Client: How does a binder grip a surface crowded with arginines, yet interrupted by acidic side chains and an exposed strand edge? That is the problem posed by this site on a NERD domain-containing protein from Cupriavidus.

The target sequence is: MKIPKSFTRRHPSTNTAACQAIRRDACRVLRRVAGDMALRPRDFTIREHRQRRREVDVFALHTDSLLVEIKHPAGAEGGVLMSYRTCRSRDDLTGGRENAVTVESLGSDQGYANLVATLRVVAGRRS

The starting minibinder is: MVKFIYEFDLSNPEQAELMERLREVLYDNYDEIADMSGIDDDDDYPFAFEYRGASPDAPDEIATLSINFANEEAKDKFREFFYAAADRIIEENQ

This is the structural model for those sequences.
Amino acid sequence: MKIPKSFTRRHPSTNTAACQAIRRDACRVLRRVAGDMALRPRDFTIREHRQRRREVDVFALHTDSLLVEIKHPAGAEGGVLMSYRTCRSRDDLTGGRENAVTVESLGSDQGYANLVATLRVVAGRRS
Amino acid sequence: MVKFIYEFDLSNPEQAELMERLREVLYDNYDEIADMSGIDDDDDYPFAFEYRGASPDAPDEIATLSINFANEEAKDKFREFFYAAADRIIEENQ
């Protein structure tokens, strides 16, 4: 997929326009991933919030068994952090190991296809 | 503890614009809202947006804002701020 410029461009964490772009782009990327996983609208939610003490904006795709996160930490001068993990339910994140996703891998067709295939297995989706 | 909840119908373009503008206002005032909330637990966020019904071909149909407050007085104070901000945005879009 095409990687948003806001994910890789360096700028101060206090740049309001950059933070707005990341919020918009993160939600768009997660919607695209949900679609490419063939999730029905009822099978997932997308949530955004700020973790105050950790000083990080968090954007998440939640299913009953999978969490995909994009994080934008304050003071990070470049880009976002992306990861996924299994969970027991949307309300129980225990038991899953966090697996980092290299943002650059989203830009290669094979890298992105491999990620989507992995996420579909984790979420229990089959094509 | 009490919640402020507000739903946006994102299939309505006016509501979608309002949600996007208000989201940025809330982030711009995040520390003030968090202080106003009276909640000091760092894992209980002062606000979150949740998007329901997302699909590959359509925007989210419902966005839900949720904010926790220690008491009704704090929630009422925020409600005044929230609706004042919403009214300004609506006026600007005329």
């Amino acid at each position: 997929m095409k990687i948003p410029k806001s994910f890789t461009r360096r700028h101060p964490s206090t740049n309001t326009a950059a933070c707005q772009a990341i919020r918009r782009d993160a939600c768009r990327v997660l919607r695209r991933v949900a679609g490419d996983m063939a999730l029905r609208p009822r099978d997932f939610t997308i949530r955004e919030h700020r973790q105050r003490r950790r000083e990080v904006d968090v954007f998440a795709l939640h299913t009953d068994s999978l969490l995909v996160e994009i994080k934008h930490p304050a003071g990070a001068e470049g880009g976002v952090l992306m990861s996924y993990r299994t969970c027991r339910s949307r309300d129980d994140l225990t038991g899953g190991r966090e697996n980092a996703v290299t943002v650059e891998s989203l830009g290669s067709d094979q890298g992105y296809a491999n990620l989507v295939a992995t996420l579909r297995v984790v979420a229990g989706r089959r094509s | 503890m009490v919640k402020f909840i507000y739903e946006f119908d994102l299939s309505n373009p006016e509501q979608a614009e309002l949600m996007e503008r208000l989201r940025e206002v809330l982030y711009d005032n995040y520390d003030e809202i968090a202080d106003m909330s009276g909640i000091d637990d760092d894992d209980d966020y002062p606000f979150a947006f949740e998007y329901r019904g997302a699909s590959p071909d359509a925007p989210d149909e419902i966005a839900t804002l949720s904010i926790n407050f220690a008491n009704e007085e704090a929630k009422d104070k925020f409600r005044e701020f929230f609706y004042a901000a919403a009214d300004r945005i609506i006026e600007e879009n005329q």

Consultant: It has to reconcile charge, packing and backbone hydrogen bonding. All structures and binding outcomes here are computed, not measured.

Client: What about Y to Q at position 27, in the binder's first helix?

Consultant: Y27 lies against target R23 and R50 and hydrogen-bonds to E48. The replacement ranks far worse, so the start remains the parent, our best design so far. No reliable pose emerges; glutamine probably offers too little nonpolar surface.

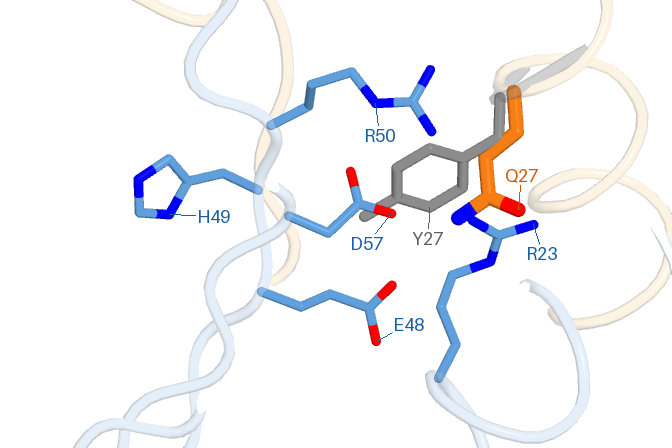
Y to Q at position 27, overlaid on the parent's pose, with the old side chain gray, the new orange, and target R23, E48 and R50 blue. The close-ups each come from a single predicted structure, whose polar contacts are dashed; the text follows the consensus of the predictions, so the two can differ.

Client: And Y to M at position 27 with Y to W at position 51?

Consultant: Y27 has those same contacts. Y51, in the second strand, pairs backbones with target I46, touches I46 and E48, and hydrogen-bonds to E48. This design ranks better and becomes the parent. In a shifted pose, M27 nestles against target R23, E48 and H49, while W51 keeps the backbone bond and rests on E48. Binder D28 and D31 gain salt bridges to target R23 and R50, respectively, though binder E24 loses its bridge to R23. Better packing is plausible, but neither replacement earns sole credit.

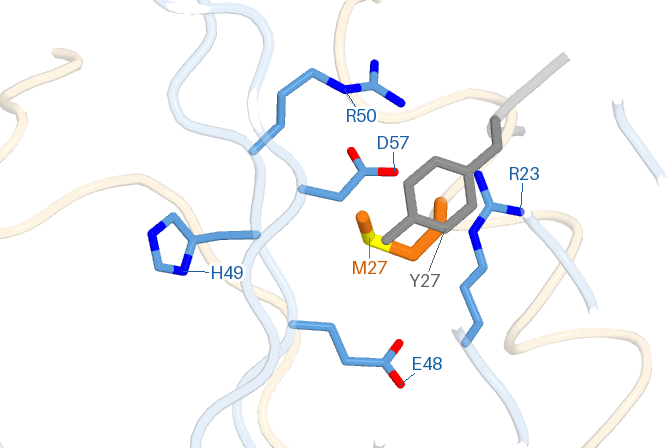
Y to M at position 27, beside target R23, E48 and H49.

Client: What does D to A at position 28 do?

Consultant: D28 makes that new bridge to target R23. Its replacement is predicted to be neutral, and the parent stays. Alanine only grazes R23, so the bridge seems dispensable.

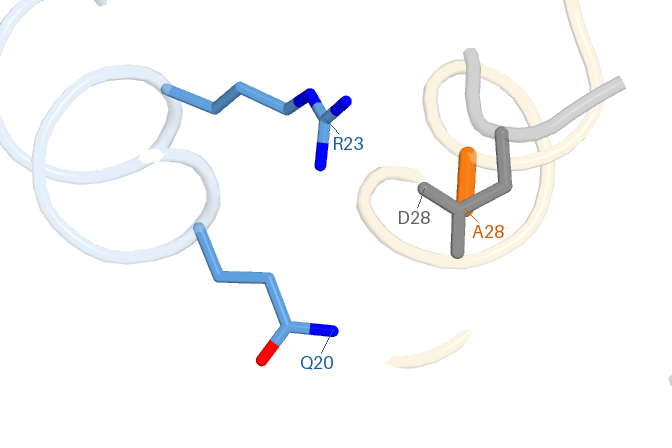
D to A at position 28, near target Q20 and R23.

Client: How about E to N at position 50 with W to L at position 51?

Consultant: E50 forms a salt bridge with target R47, and W51 meets I46 and E48. The calculation strongly disfavors the pair. Without a dependable pose, the cause is unclear.

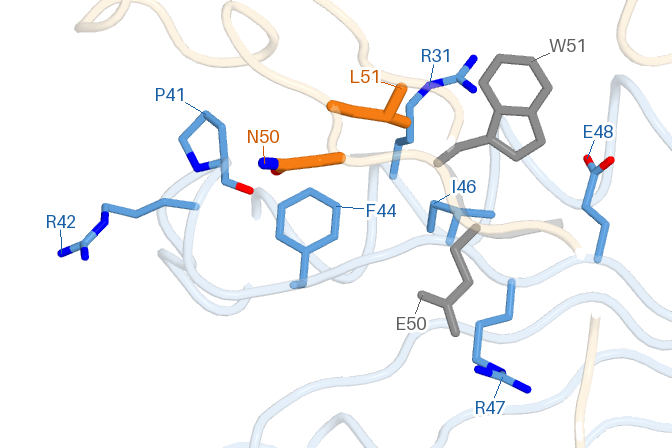
E to N at position 50 and W to L at position 51, overlaid on the parent's pose near target I46, R47 and E48.

Client: In the loops, D to M at position 44 with D to Q at position 57?

Consultant: D44 brushes target L93 and T94; D57 has no consistent partner. The ranking hardly moves, and neither is kept. M44 reaches target T94 and Q57 reaches G35, contacts that apparently add little.

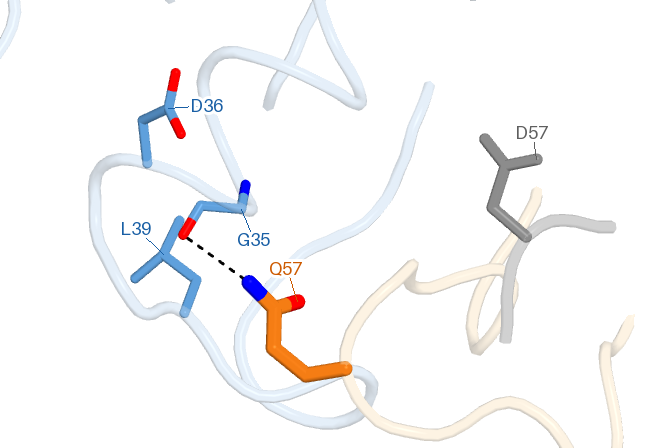
D to Q at position 57 near target G35, with the parent overlaid on the new pose.

Client: What about W to L at position 51 alone?

Consultant: W51 bonds to target I46 and leans on E48. This design ranks far worse. Leucine retains the backbone bond but loses the E48 packing, suggesting that it substitutes poorly for a ring. This replacement could account for the earlier pair's result.

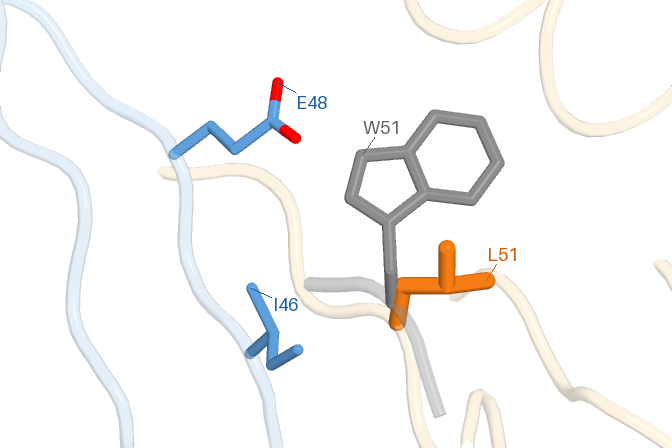
W to L at position 51, beside target I46 and E48.

Client: And Y to Q at position 45?

Consultant: This loop tyrosine touches target D91 and D92, hydrogen-bonding to the D91 backbone. The design ranks level with the parent, which stays. Glutamine merely skims target R47 and L93, so the tyrosine's contacts look optional.

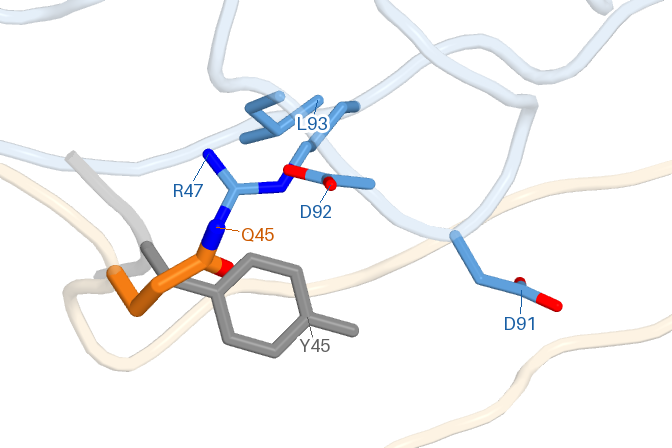
Y to Q at position 45, near target R47, D91, D92 and L93.

Client: How does M to R at position 27 fare?

Consultant: M27 sits among target R23, E48 and H49. Arginine is disfavored by the calculation. It forms a salt bridge with E48, but binder R23 loses its packing there and binder D28 loses its bridge. A positive charge so near target R23 may cost more than it gains.

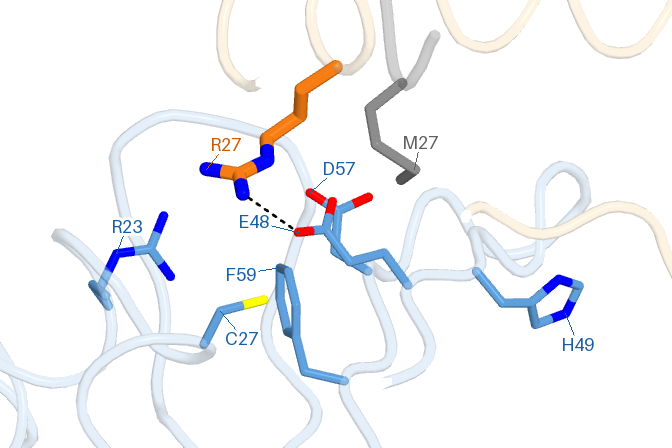
M to R at position 27, among target R23, E48 and H49.

Client: What about E to Q at position 24?

Consultant: In the parent, this helix glutamate forms a salt bridge with target R24. The replacement is predicted to be beneficial, giving a new parent. Q24 packs against target Q20 and R23, hydrogen-bonding to the Q20 backbone and to R23. Binder R23 and D28 also gain hydrogen bonds. An amide both donates and accepts, which may suit this spot better than a charge.

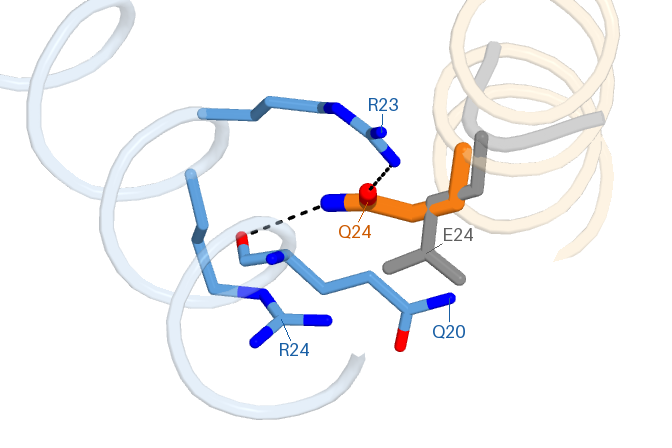
E to Q at position 24, beside target Q20, R23 and R24.

Client: And F to R at position 49?

Consultant: F49, in the second strand, pairs backbones with target E48. Arginine is predicted to be strongly deleterious and yields no trustworthy pose. A backbone contact cannot explain that; perhaps the ring supports the binder's fold.

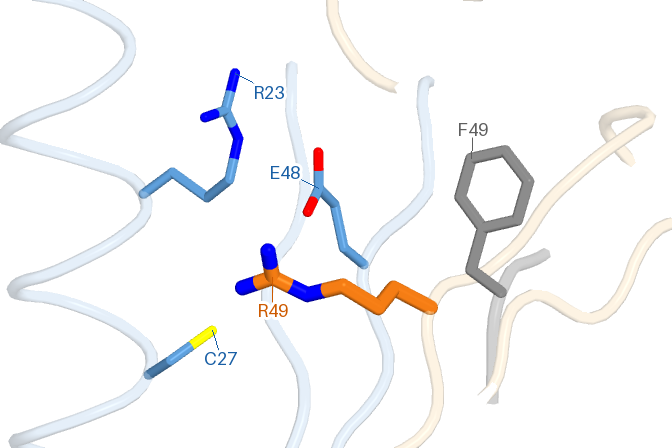
F to R at position 49, near target R23, C27 and E48.

Client: What of Y to S at position 30 with A to R at position 48?

Consultant: Helix residue Y30 lies along target H49, R50 and R52, while loop residue A48 grazes R47, E48 and H49. The design ranks far worse and cannot be placed reliably. Lost aromatic packing or added positive charge could be responsible.

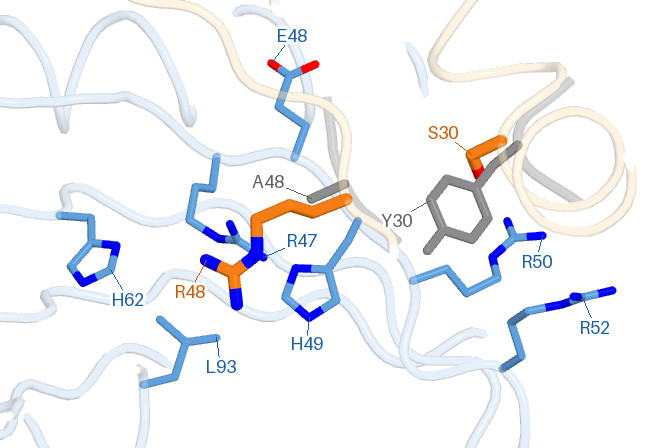
Y to S at position 30 and A to R at position 48, overlaid on the parent's pose near target R47, H49, R50 and R52.

Client: How about W to Y at position 51 with R to S at position 52?

Consultant: W51 meets target I46 and E48; binder R52 sits near the like charge of target R90. Together they are strongly disfavored by the calculation. The pose shifts: Y51 keeps the backbone pairing and hydrogen-bonds to target R23 and E48, S52 has no stable partner, and Q24 loses its bond to the target Q20 backbone. The hydroxyl may pull the interface out of alignment.

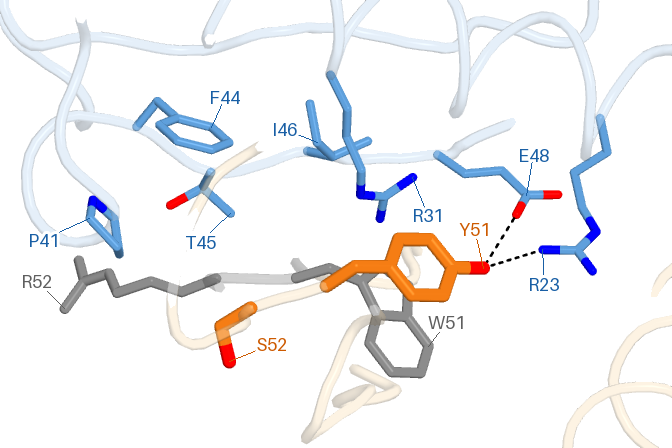
W to Y at position 51 and R to S at position 52, near target R23, I46 and E48.

Client: And W to F at position 51 with E to R at position 61?

Consultant: W51 has the same partners, while loop residue E61 has no lasting target contact. This design ranks far worse. Its pose is uncertain, so contacts offer no explanation.

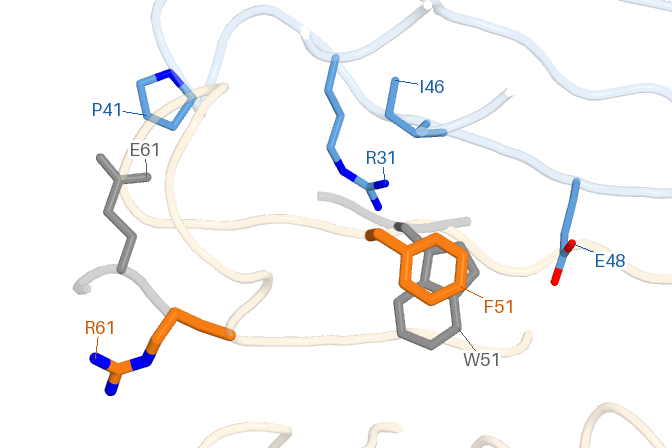
W to F at position 51 and E to R at position 61, with target R31, I46 and E48.

Client: What does R to S at position 52 do alone?

Consultant: It removes the charge near target R90. The effect is predicted to be neutral, and the parent stays. Serine brushes target F44 and T45, and binder D41 loses a bridge to target R52. That points to tyrosine, alone or in combination, as the earlier liability.

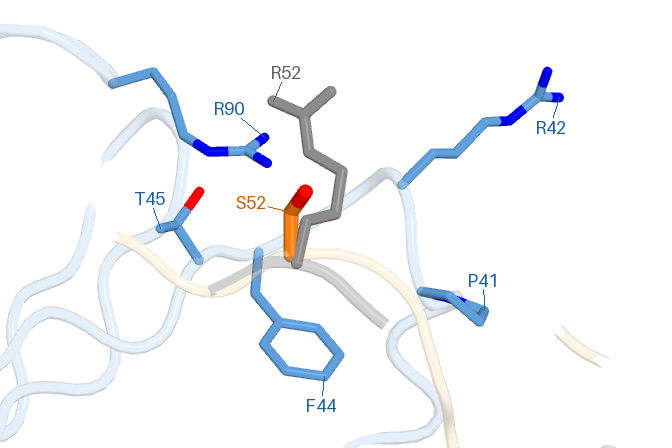
R to S at position 52, near target F44, T45 and R90.

Client: What about P to Q at position 46 with F to K at position 49?

Consultant: Loop residue P46 lightly contacts target R47, H49 and L93; F49 pairs with E48. The calculation strongly disfavors this design and finds no convincing pose. Losing either proline's rigidity or the ring might unsettle the strand.

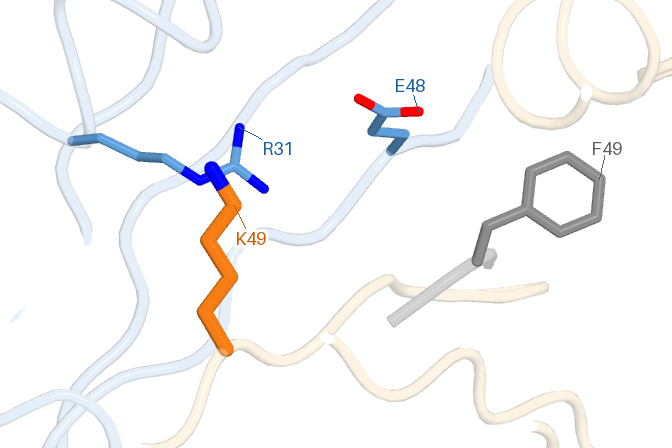
F to K at position 49, overlaid on the parent's pose near target R31 and E48.

Client: And W to F at position 51 by itself?

Consultant: W51 bonds to target I46 and rests on E48. Phenylalanine ranks about equally and is not adopted. It keeps the backbone bond and, like leucine, loses the E48 packing, so aromatic character may matter more than that contact. This also implicates R61, alone or combined with F51, in the earlier decline.

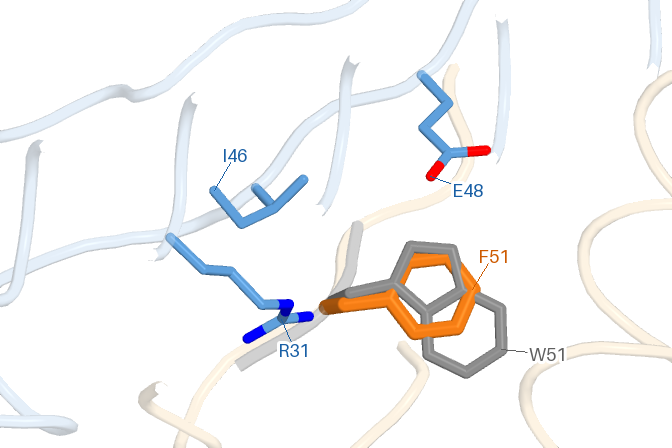
W to F at position 51, beside target R31, I46 and E48.

Client: How does F to K at position 49 fare alone?

Consultant: F49 supplies the backbone bond to target E48. Lysine ranks far worse, again without a reliable pose, so the proline replacement is not needed for the drop. Ring loss, added positive charge, or both may be responsible.

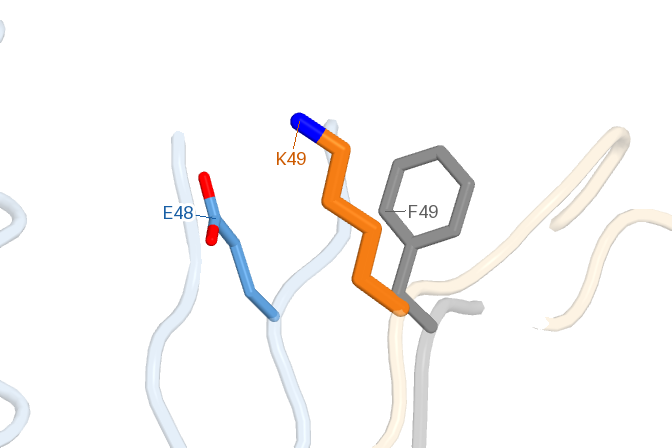
F to K at position 49, beside target E48.

Client: What about S to E at position 55?

Consultant: This loop serine just reaches target R31. The replacement is predicted to be neutral and is not kept. Glutamate packs against R31, but binder A54 and P56 lose their contacts with it, plausibly an even trade.

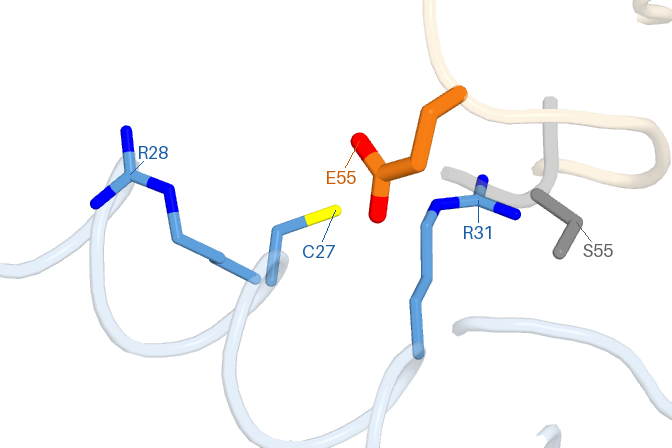
S to E at position 55, near target C27, R28 and R31.

Client: Which design is best overall?

Consultant: The one carrying E to Q at position 24, Y to M at position 27 and Y to W at position 51. It ranks far better than the start, with a confidently predicted interface.

Its sequence is: MVKFIYEFDLSNPEQAELMERLRQVLMDNYDEIADMSGIDDDDDYPFAFEWRGASPDAPDEIATLSINFANEEAKDKFREFFYAAADRIIEENQ

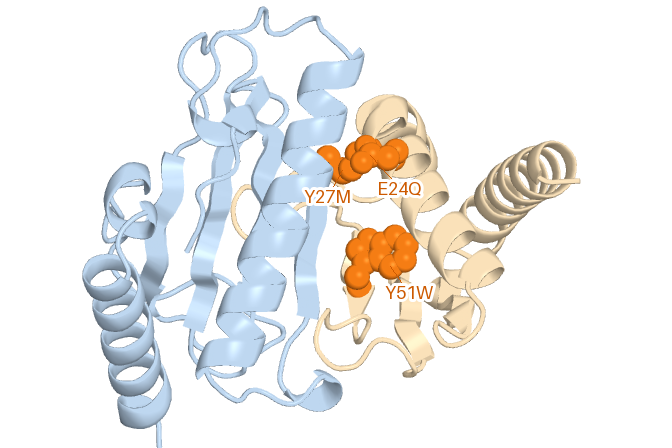
The final complex, with the target pale blue, the binder pale orange, and side chains differing from the start as orange spheres.

Client: So what does this target want from a binder?

Consultant: The predictions favor a helix packed against target Q20, R23 and H49, beside a strand pairing with the backbones of target I46 and E48. On the binder's helix, they favor an amide at 24 and flexible, nonpolar methionine at 27. On its strand, they favor phenylalanine at 49 and tryptophan or phenylalanine at 51. Binder Y30 and the acidic D31, D35 and E50 meet target arginines, though their individual contributions are not isolated. Positions 28, 44, 45, 52, 55 and 57 tolerate the replacements tried.

The predictions argue against glutamine or arginine at 27, positive side chains at 49, and leucine or probably tyrosine at 51. Arginine at 48 or 61 is suspect, but only from paired replacements.